Fitting a minibinder to integration host factor subunit alpha

Integration host factor subunit alpha from Bacillota, a member of a family of DNA-bending proteins, posed a mixed chemical problem. The site combined greasy helix and strand surfaces, an exposed strand edge and a rim of charged side chains. A binder had to cover the nonpolar parts without leaving polar groups stranded away from water.

Target sequence: MASTNEVVYKKDLVVELAEKENLTKVEAERRIDVVFDMVTEKLEAGKDVKLANFFNFFNRKRGEKKAKNPQTGEDMIIHATKTVVAKMTKPLKDRIQGKK

Starting binder, 67 residues: PPPSERERVFNALMIAMMAAGRLFRLGEEKPGLSDDELEAYLKRYAEEIAEELGVSVEGYEFELEDD

Predicted starting complex, target first:
């Protein structure tokens, strides 16, 4: 089967960065990892990360709740959970729709 | 085992990039996509990509930003 270009993996970005910046793949991967680590650290700290012309990333957290078990009536605690919300920016949307 | 927060963030970034790539190709094939159509395709592609990556879609939401 012929490979498609529909999927861009991390390794593909590493190769492209290495070519554009005259780096080894190891050096390029390290630099990409630093960026991903910074985004992760900000989201873990409860901060939003806005990447202009791409997506804005938000960390949504449902707080711990006391509730009743609907089957038994017993008190229970619903543990806090996190959701990563990715919102496509308007400039990216416009490009996809052909608006520039 | 459930993914770490680092893995969850990495997957969200990868899914966003891969979905955007599919949406660019879709926009070339179907000029004049509405916002509602684009959002529906974004969500569908994100689910398909998550399955291809072997990650659960639980814990991720993909949307268009409002104006």
């Amino acid at each position: 089967m012929a490979s498609t270009n529909e999927v861009v993996y991390k390794k593909d970005l590493v190769v492209e960065l290495a070519e554009k910046e005259n780096l080894t793949k190891v050096e390029a991967e390290r630099r990409i990892d630093v960026v991903f680590d910074m985004v992760t650290e900000k989201l873990e700290a409860g901060k939003d990360v806005k990447l202009a012309n791409f997506f804005n990333f938000f960390n949504r957290k449902r707080g711990e709740k006391k509730a009743k078990n609907p089957q038994t009536g017993e008190d229970m605690i619903i543990h806090a959970t996190k959701t990563v919300v990715a919102k496509m920016t308007k400039p990216l949307k416009d490009r996809i729709q052909g608006k520039k | 085992p459930p993914p770490s927060e680092r893995e969850r963030v990495f997957n969200a970034l990868m899914i966003a990039m891969m979905a955007a790539g599919r949406l660019f190709r879709l926009g070339e094939e179907k000029p004049g996509l509405s916002d509602d159509e684009l959002e529906a395709y974004l969500k569908r592609y994100a689910e398909e990509i998550a399955e291809e990556l072997g990650v659960s879609v639980e814990g991720y939401e993909f949307e268009l930003e409002d104006d």

All structures and binding effects described here were computed, and none was observed in an experiment.

In the starting model, the binder's first helix lay across target F36, T40, F55 and F57, its second helix reached target K93 and Q97, and its short strand paired with the target strand from V84 to M88. Each step below was made on the best design so far and compared with it. Substituted positions always belong to the binder, and the residues they contact belong to the target.

The first step was F10M+L13V+L33F. In the first helix, F10 touched target K10 and F36, and L13 touched F36, V39 and F57, while loop residue L33 made a backbone hydrogen bond to Q97. The ranking stayed about level, so the starting design was retained. M10 lost K10 and V13 lost V39, whereas F33 added a contact with I96. Small losses and gains may have cancelled.

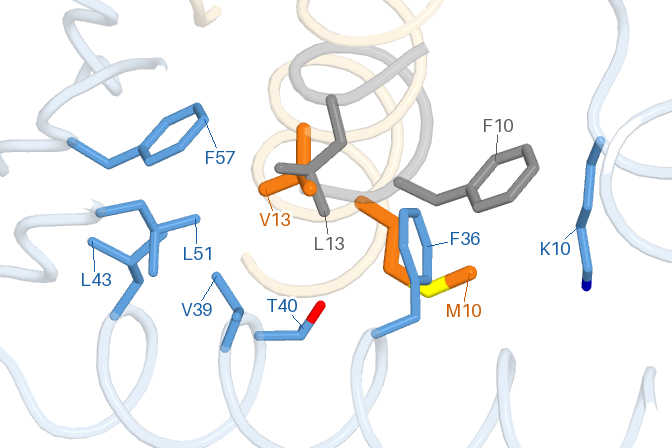
L13V and F10M near target K10, F36, V39 and F57, with old side chains gray, new ones orange and target residues blue. Throughout, dashed lines are the polar contacts of just the one model drawn; the discussion ignores those that don't recur across predictions.

Next came F10Y+A12F+F24Y, all in the first helix. F10 lay against target K10 and F36, A12 against V84, and F24 against L92, R95 and I96. This combination was predicted to boost binding and became the best design so far. Y10 kept F36 and hydrogen-bonded to K10 and D33, F12 spread over F57, V84 and A86, and Y24 only grazed I96. A hydroxyl at the polar rim and a larger side chain over the strand were both plausible gains, though neither was isolated.

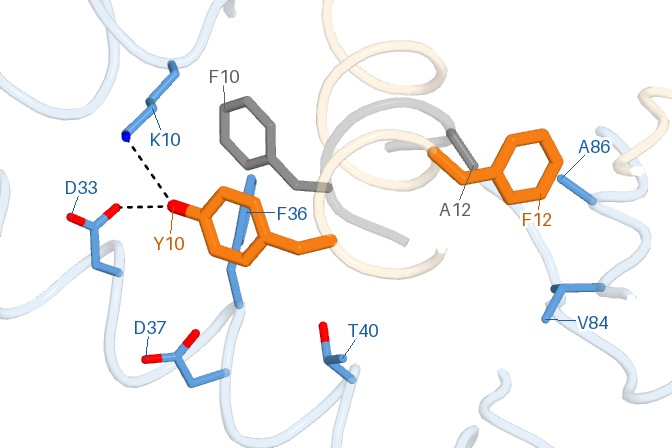
F10Y and A12F with target K10, D33, F36, V84 and A86.

R22Y replaced a first-helix arginine that had no lasting contact with the target. Predicted binding was essentially unchanged, and the substitution was left behind. The tyrosine reached target N5, but resting a ring on this polar loop residue apparently added little.

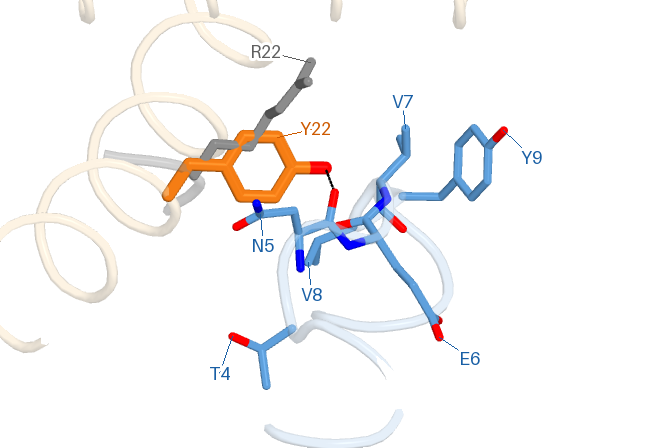
R22Y beside the target segment from T4 to Y9.

R6H+V9I changed the early part of the first helix. At this stage R6 touched target T40 and formed salt bridges with E41 and E44, while V9 touched T40 and L43. The pair came out ahead in the prediction and was carried forward. H6 kept T40 and hydrogen-bonded to E44, and I9 added E44 and V84 to the valine's contacts. Isoleucine's extra carbon may have filled the space between target helix and strand better. Whichever substitution mattered more, the arginine's salt bridges were dispensable in this pairing.

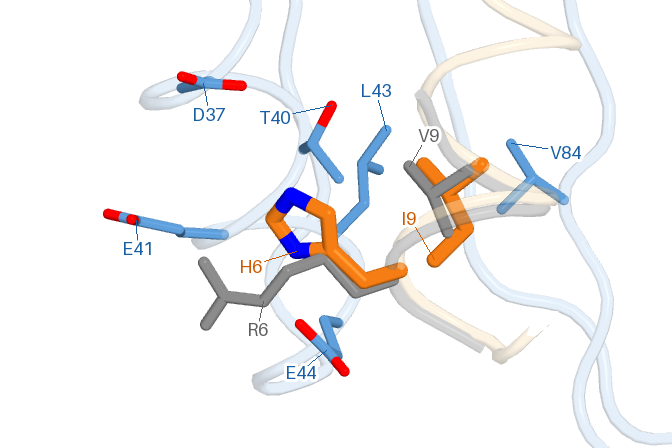
R6H and V9I among target T40, E41, L43, E44 and V84.

A16T altered a small first-helix residue facing target F55 and F57. The modelled interaction got stronger, and T16 joined the best design so far. Threonine touched the same two rings, so a slightly larger side chain may simply have fitted them more snugly. Elsewhere, binder M17 regained a contact with target F54 and binder H6 picked up D37, so part of the benefit could have been indirect.

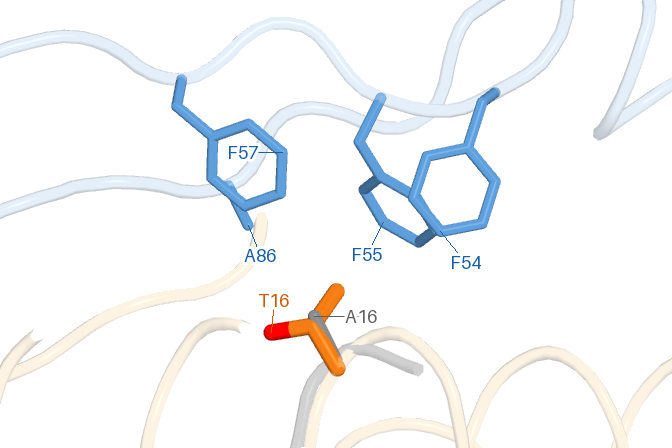
A16T facing target F54, F55, F57 and A86.

In E5D+D35L, the first-helix E5 had a salt bridge with target K82 but sat near the like-charged E44. D35, in the second helix, had a salt bridge with K93 and a hydrogen bond to Q97. The variant ranked lower and was dropped. The shorter D5 lost K82, and L35 still touched K93 but could make neither polar interaction. Since later replacements of E5 were tolerated, D35L was the likelier cause.

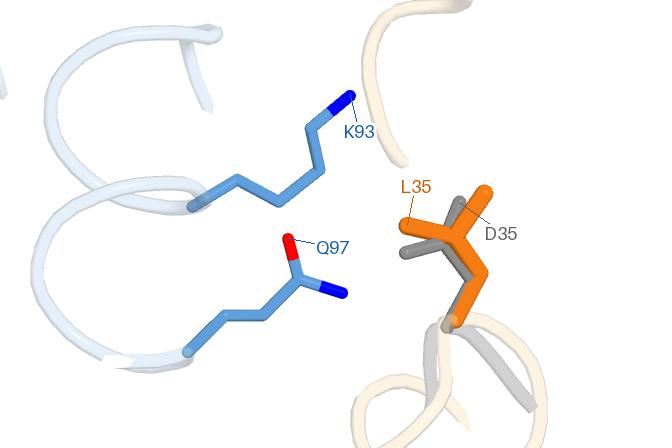
D35L next to target K93 and Q97.

H6Q+E63Q+L64R involved both helix and strand. H6 hydrogen-bonded to target D37 and E44. On the strand, E63 had a salt bridge with R60 and backbone bonds to A86 and M88, and L64 touched M88 and K93. Predicted binding fell sharply, and all three were discarded. Q6 retained only T40, Q63 lost the salt bridge and the M88 backbone bond, and R64 merely brushed K87. An arginine among the target's lysines may have disturbed the strand pairing, but the blame could not be divided.

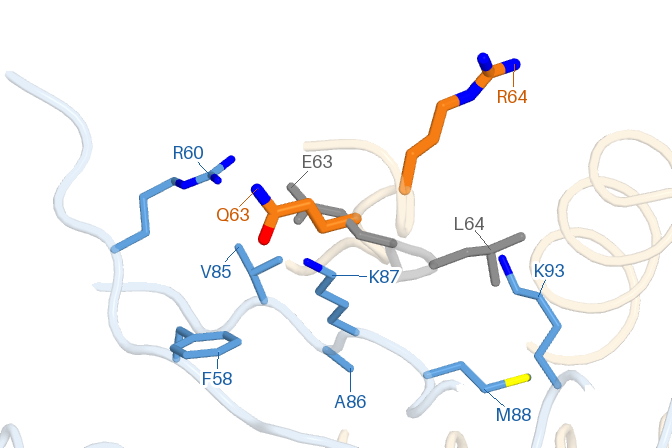
E63Q and L64R along target R60, V85, A86, K87, M88 and K93.

E5K+F12N+L64V followed. E5 paired with target K82, F12 covered V84 and A86, and L64 lay against M88 and K93. This set came out behind in the prediction and was not kept. K5 rested against E44, N12 had no stable partner, and V64 no longer reached M88. Uncovering two nonpolar patches probably outweighed any relief of charge repulsion at position 5.

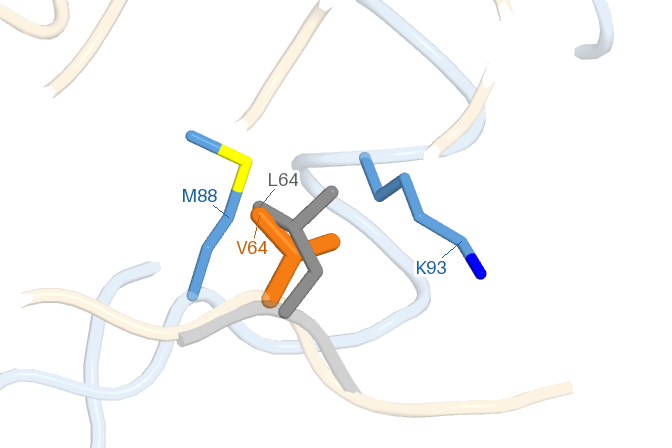
L64V beside target M88 and K93.

L23Q+E65F replaced a first-helix leucine touching target I96 and a glutamate just beyond the binder's strand. E65 hydrogen-bonded to N56 and to the backbone of M88 and K90, and lay along K87 through K90. The modelled interaction got much weaker, so the pair was rejected. Q23 still touched I96, but F65 was left with only a backbone bond to K87. A phenyl ring cannot accept the glutamate's hydrogen bonds, which likely cost this end of the binder its anchor.

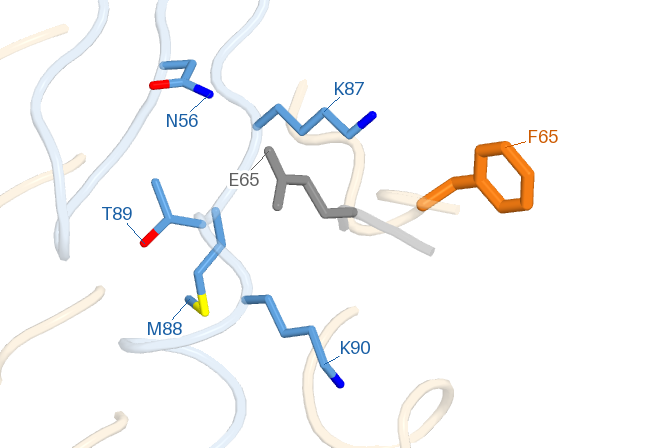
E65F near target N56 and K87 through K90.

A20L+E29L+E65D returned to that glutamate and its network around target N56 and K90. In the first helix, A20 touched F55 and E29 only skimmed T4. The design ranked far lower and was set aside. L20 contacted F54, F55 and L92, L29 found no regular partner, and D65 kept the M88 backbone bond but lost N56 and K90. Aspartate may have been too short despite its matching charge, and leucine may have crowded position 20.

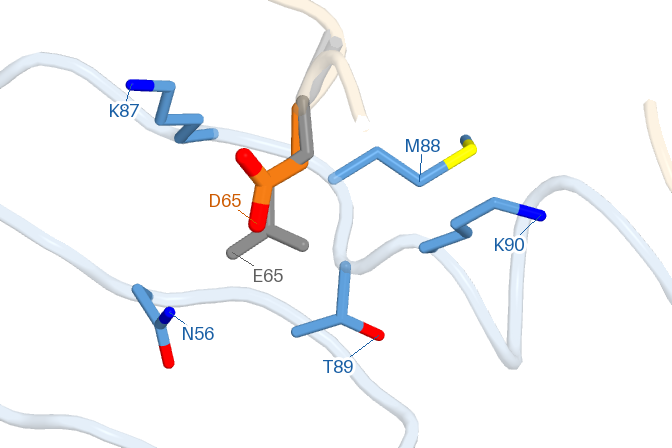
E65D with target N56, K87, M88, T89 and K90.

Y45K changed a second-helix tyrosine that hydrogen-bonded to target N5. On its own, it was predicted to diminish binding greatly, and the tyrosine stayed. K45 made no persistent contact, and binder R25 also lost its bond to the backbone of target E6. The effect seemed large for so few contacts, so the ring may also have supported the binder's own fold.

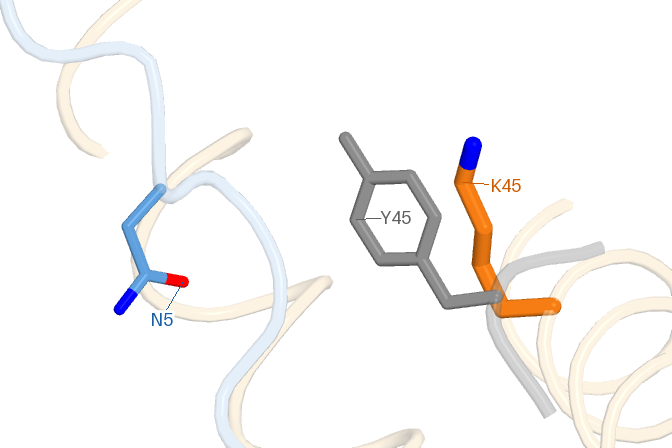
Y45K near target N5.

R25K tested that first-helix arginine, with its hydrogen bond to the target E6 backbone. The prediction hardly moved, and R25 was retained. Lysine made only glancing contact with E6 and V8, which suggested that this hydrogen bond contributed little.

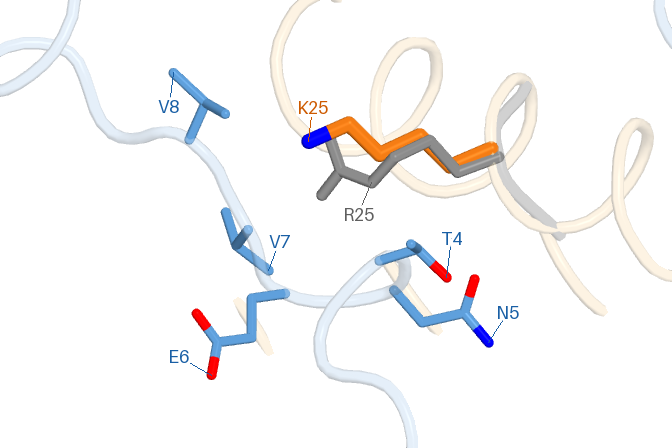
R25K alongside target T4 through V8.

E5R+L26Q reversed the charge that paired with target K82 and replaced a first-helix leucine at the fringe of N5. The result ranked about the same and was not adopted. R5 hydrogen-bonded to N59 and the E44 backbone, while Q26 remained marginal. With both an acid and a base nearby, position 5 could apparently accommodate either charge.

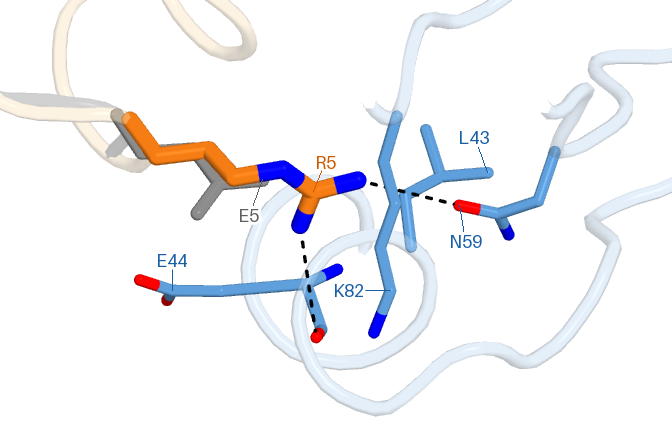
E5R among target L43, E44, N59 and K82.

In F12L+D66N, the outgoing phenylalanine covered target V84 and A86, and the tail aspartate was only loosely near K90 and K93. The pair came out far behind in the prediction and was dropped. N66 stayed just as peripheral, whereas L12 made no consistent contact and binder I9 also lost V84. That pointed toward position 12, where being hydrophobic seemed insufficient without the ring's reach, although the lost charge at 66 could have contributed.

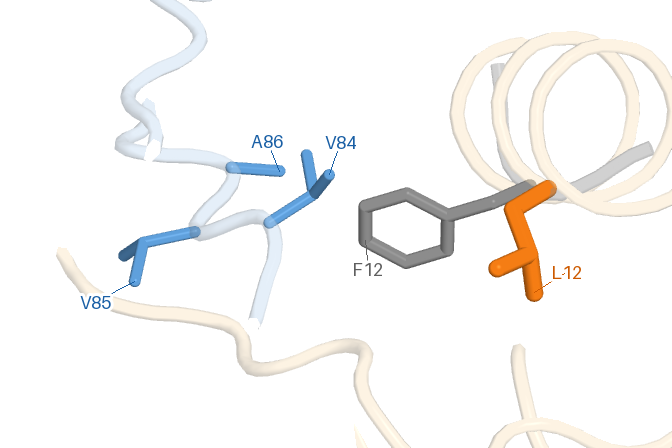
F12L opposite target V84, V85 and A86.

S34H+L64Y replaced a loop serine that grazed target Q97 and the strand leucine lying on M88 and K93. The modelled interaction weakened, and neither substitution was kept. H34 remained marginal, Y64 found no stable contact, and backbone bonds from the binder's strand to V84 and M88 disappeared. Tyrosine may have fitted poorly beside the methionine and loosened the pairing.

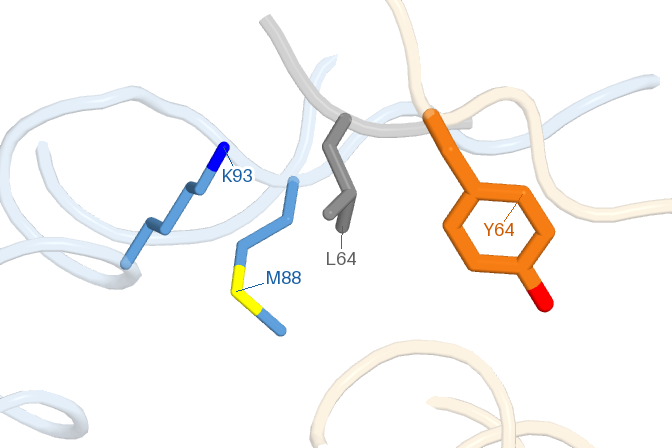
L64Y near target M88 and K93.

E63D shortened the strand glutamate that paired with target R60 and touched V85 and K87. Predicted binding held roughly steady, and E63 stayed in place. Aspartate preserved both backbone bonds and formed a salt bridge with K87 instead. Two basic neighbours probably gave an acid of either length a partner.

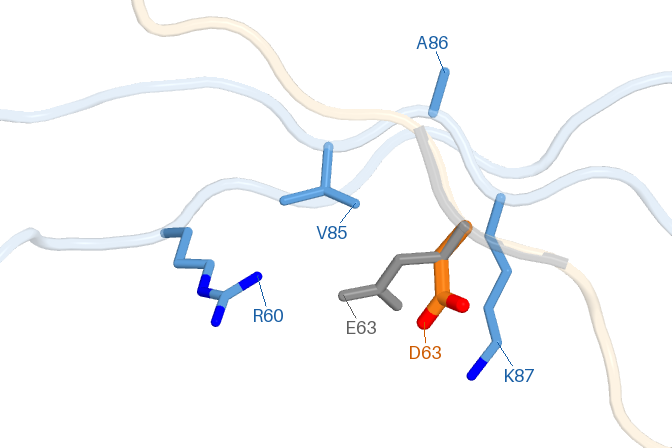
E63D with target R60, V85, A86 and K87.

M14E+A20W+E61H involved M14, which touched target K10 and F36, and A20, which touched F55. The strand residue E61 had a salt bridge with R62 and backbone bonds to V84 and A86. The combination ranked much lower and was discarded. E14 lost F36, W20 traded F55 for F54 and L92, and H61 lost the salt bridge and the V84 bond. A charge beside an aromatic patch, excess bulk and weakened strand pairing were all plausible causes.

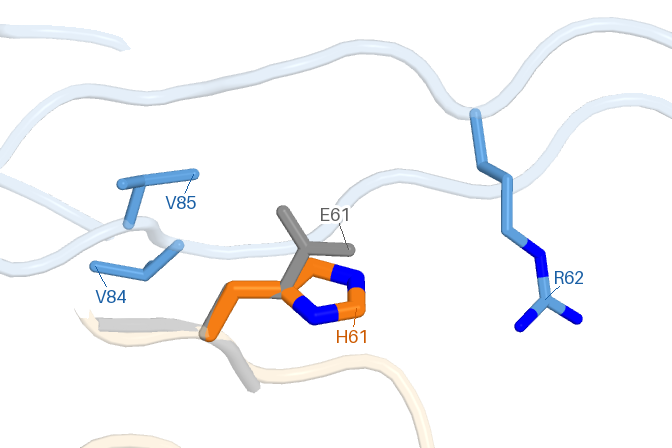
E61H beside target R62, V84 and V85.

E5Q+L64F removed the charge facing target K82 and E44 and put a ring in place of the leucine on M88 and K93. It came out about even in the prediction, leaving the best design so far unchanged. Q5 made only faint contacts, and F64 still touched M88. Arginine, valine and tyrosine had all lost that contact in lower-ranked variants, so covering M88 appeared to be what counted at position 64.

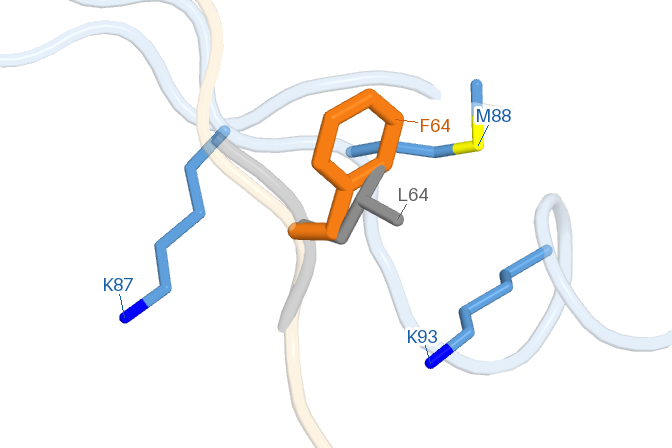
L64F against target K87, M88 and K93.

F12L+L13N+A20I changed the middle of the first helix. F12 covered target V84 and A86, L13 sat among F36, V39, T40, L43 and F57, and A20 touched F55. These substitutions were predicted to diminish binding severely and were not carried forward. L12 again lacked a partner, N13 kept only F36 and a hydrogen bond to T40, and I20 contacted F54, F55 and L92. Valine had been tolerated at 13 in an earlier combination, so placing an amide in this greasy pocket probably added to the damage from the other changes.

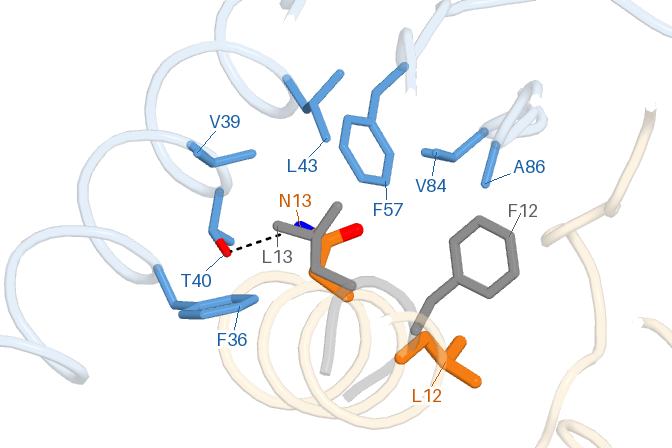
L13N and F12L with target F36, V39, T40, L43, F57, V84 and A86.

The best design overall was the one reached with A16T. It carried R6H+V9I+Y10 in place of the original R6, V9 and F10, along with A12F+A16T+F24Y, ranked far higher than the start, and had a confidently predicted interface.

Final binder: PPPSEHERIYNFLMITMMAAGRLYRLGEEKPGLSDDELEAYLKRYAEEIAEELGVSVEGYEFELEDD

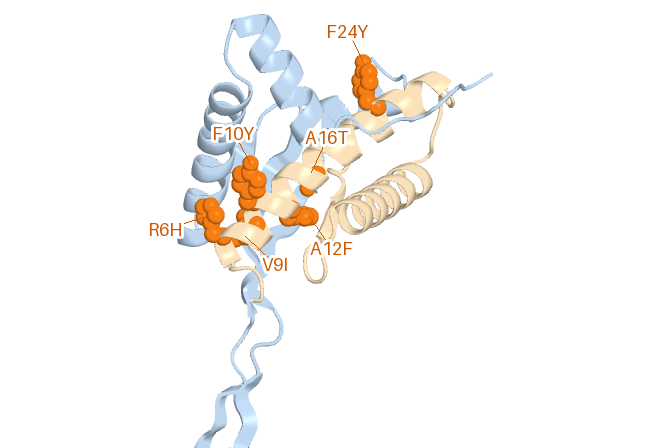
The whole final complex, with the target pale blue, the binder pale orange and side chains that differ from the start as orange spheres.

Taken together, the predictions favored a closely fitted, mostly nonpolar face on the binder's first helix. That meant isoleucine at 9 against target T40, L43 and V84, phenylalanine at 12 over V84 and A86, an aliphatic residue at 13 beside F36 and F57, and threonine at 16 against F55 and F57. At the rim, they favored hydrogen-bonding rings at 6 and 10, an aspartate at 35 facing target K93, and tyrosine at 45. Along the target's strand edge, they favored intact backbone pairing, acids at binder 61 and 63, leucine or phenylalanine at 64 to cover target M88, and a full-length glutamate at 65. Binder positions 5, 22 and 25 looked comparatively forgiving.

The changes to avoid, according to these predictions, were replacing Y45 with lysine, shrinking F12, putting polar groups into the nonpolar face, and disturbing the strand or E65. Every variant that enlarged A20 also ranked far lower despite touching more of the target. Apart from Y45K, these warnings came from combined substitutions and were less certain for any single position.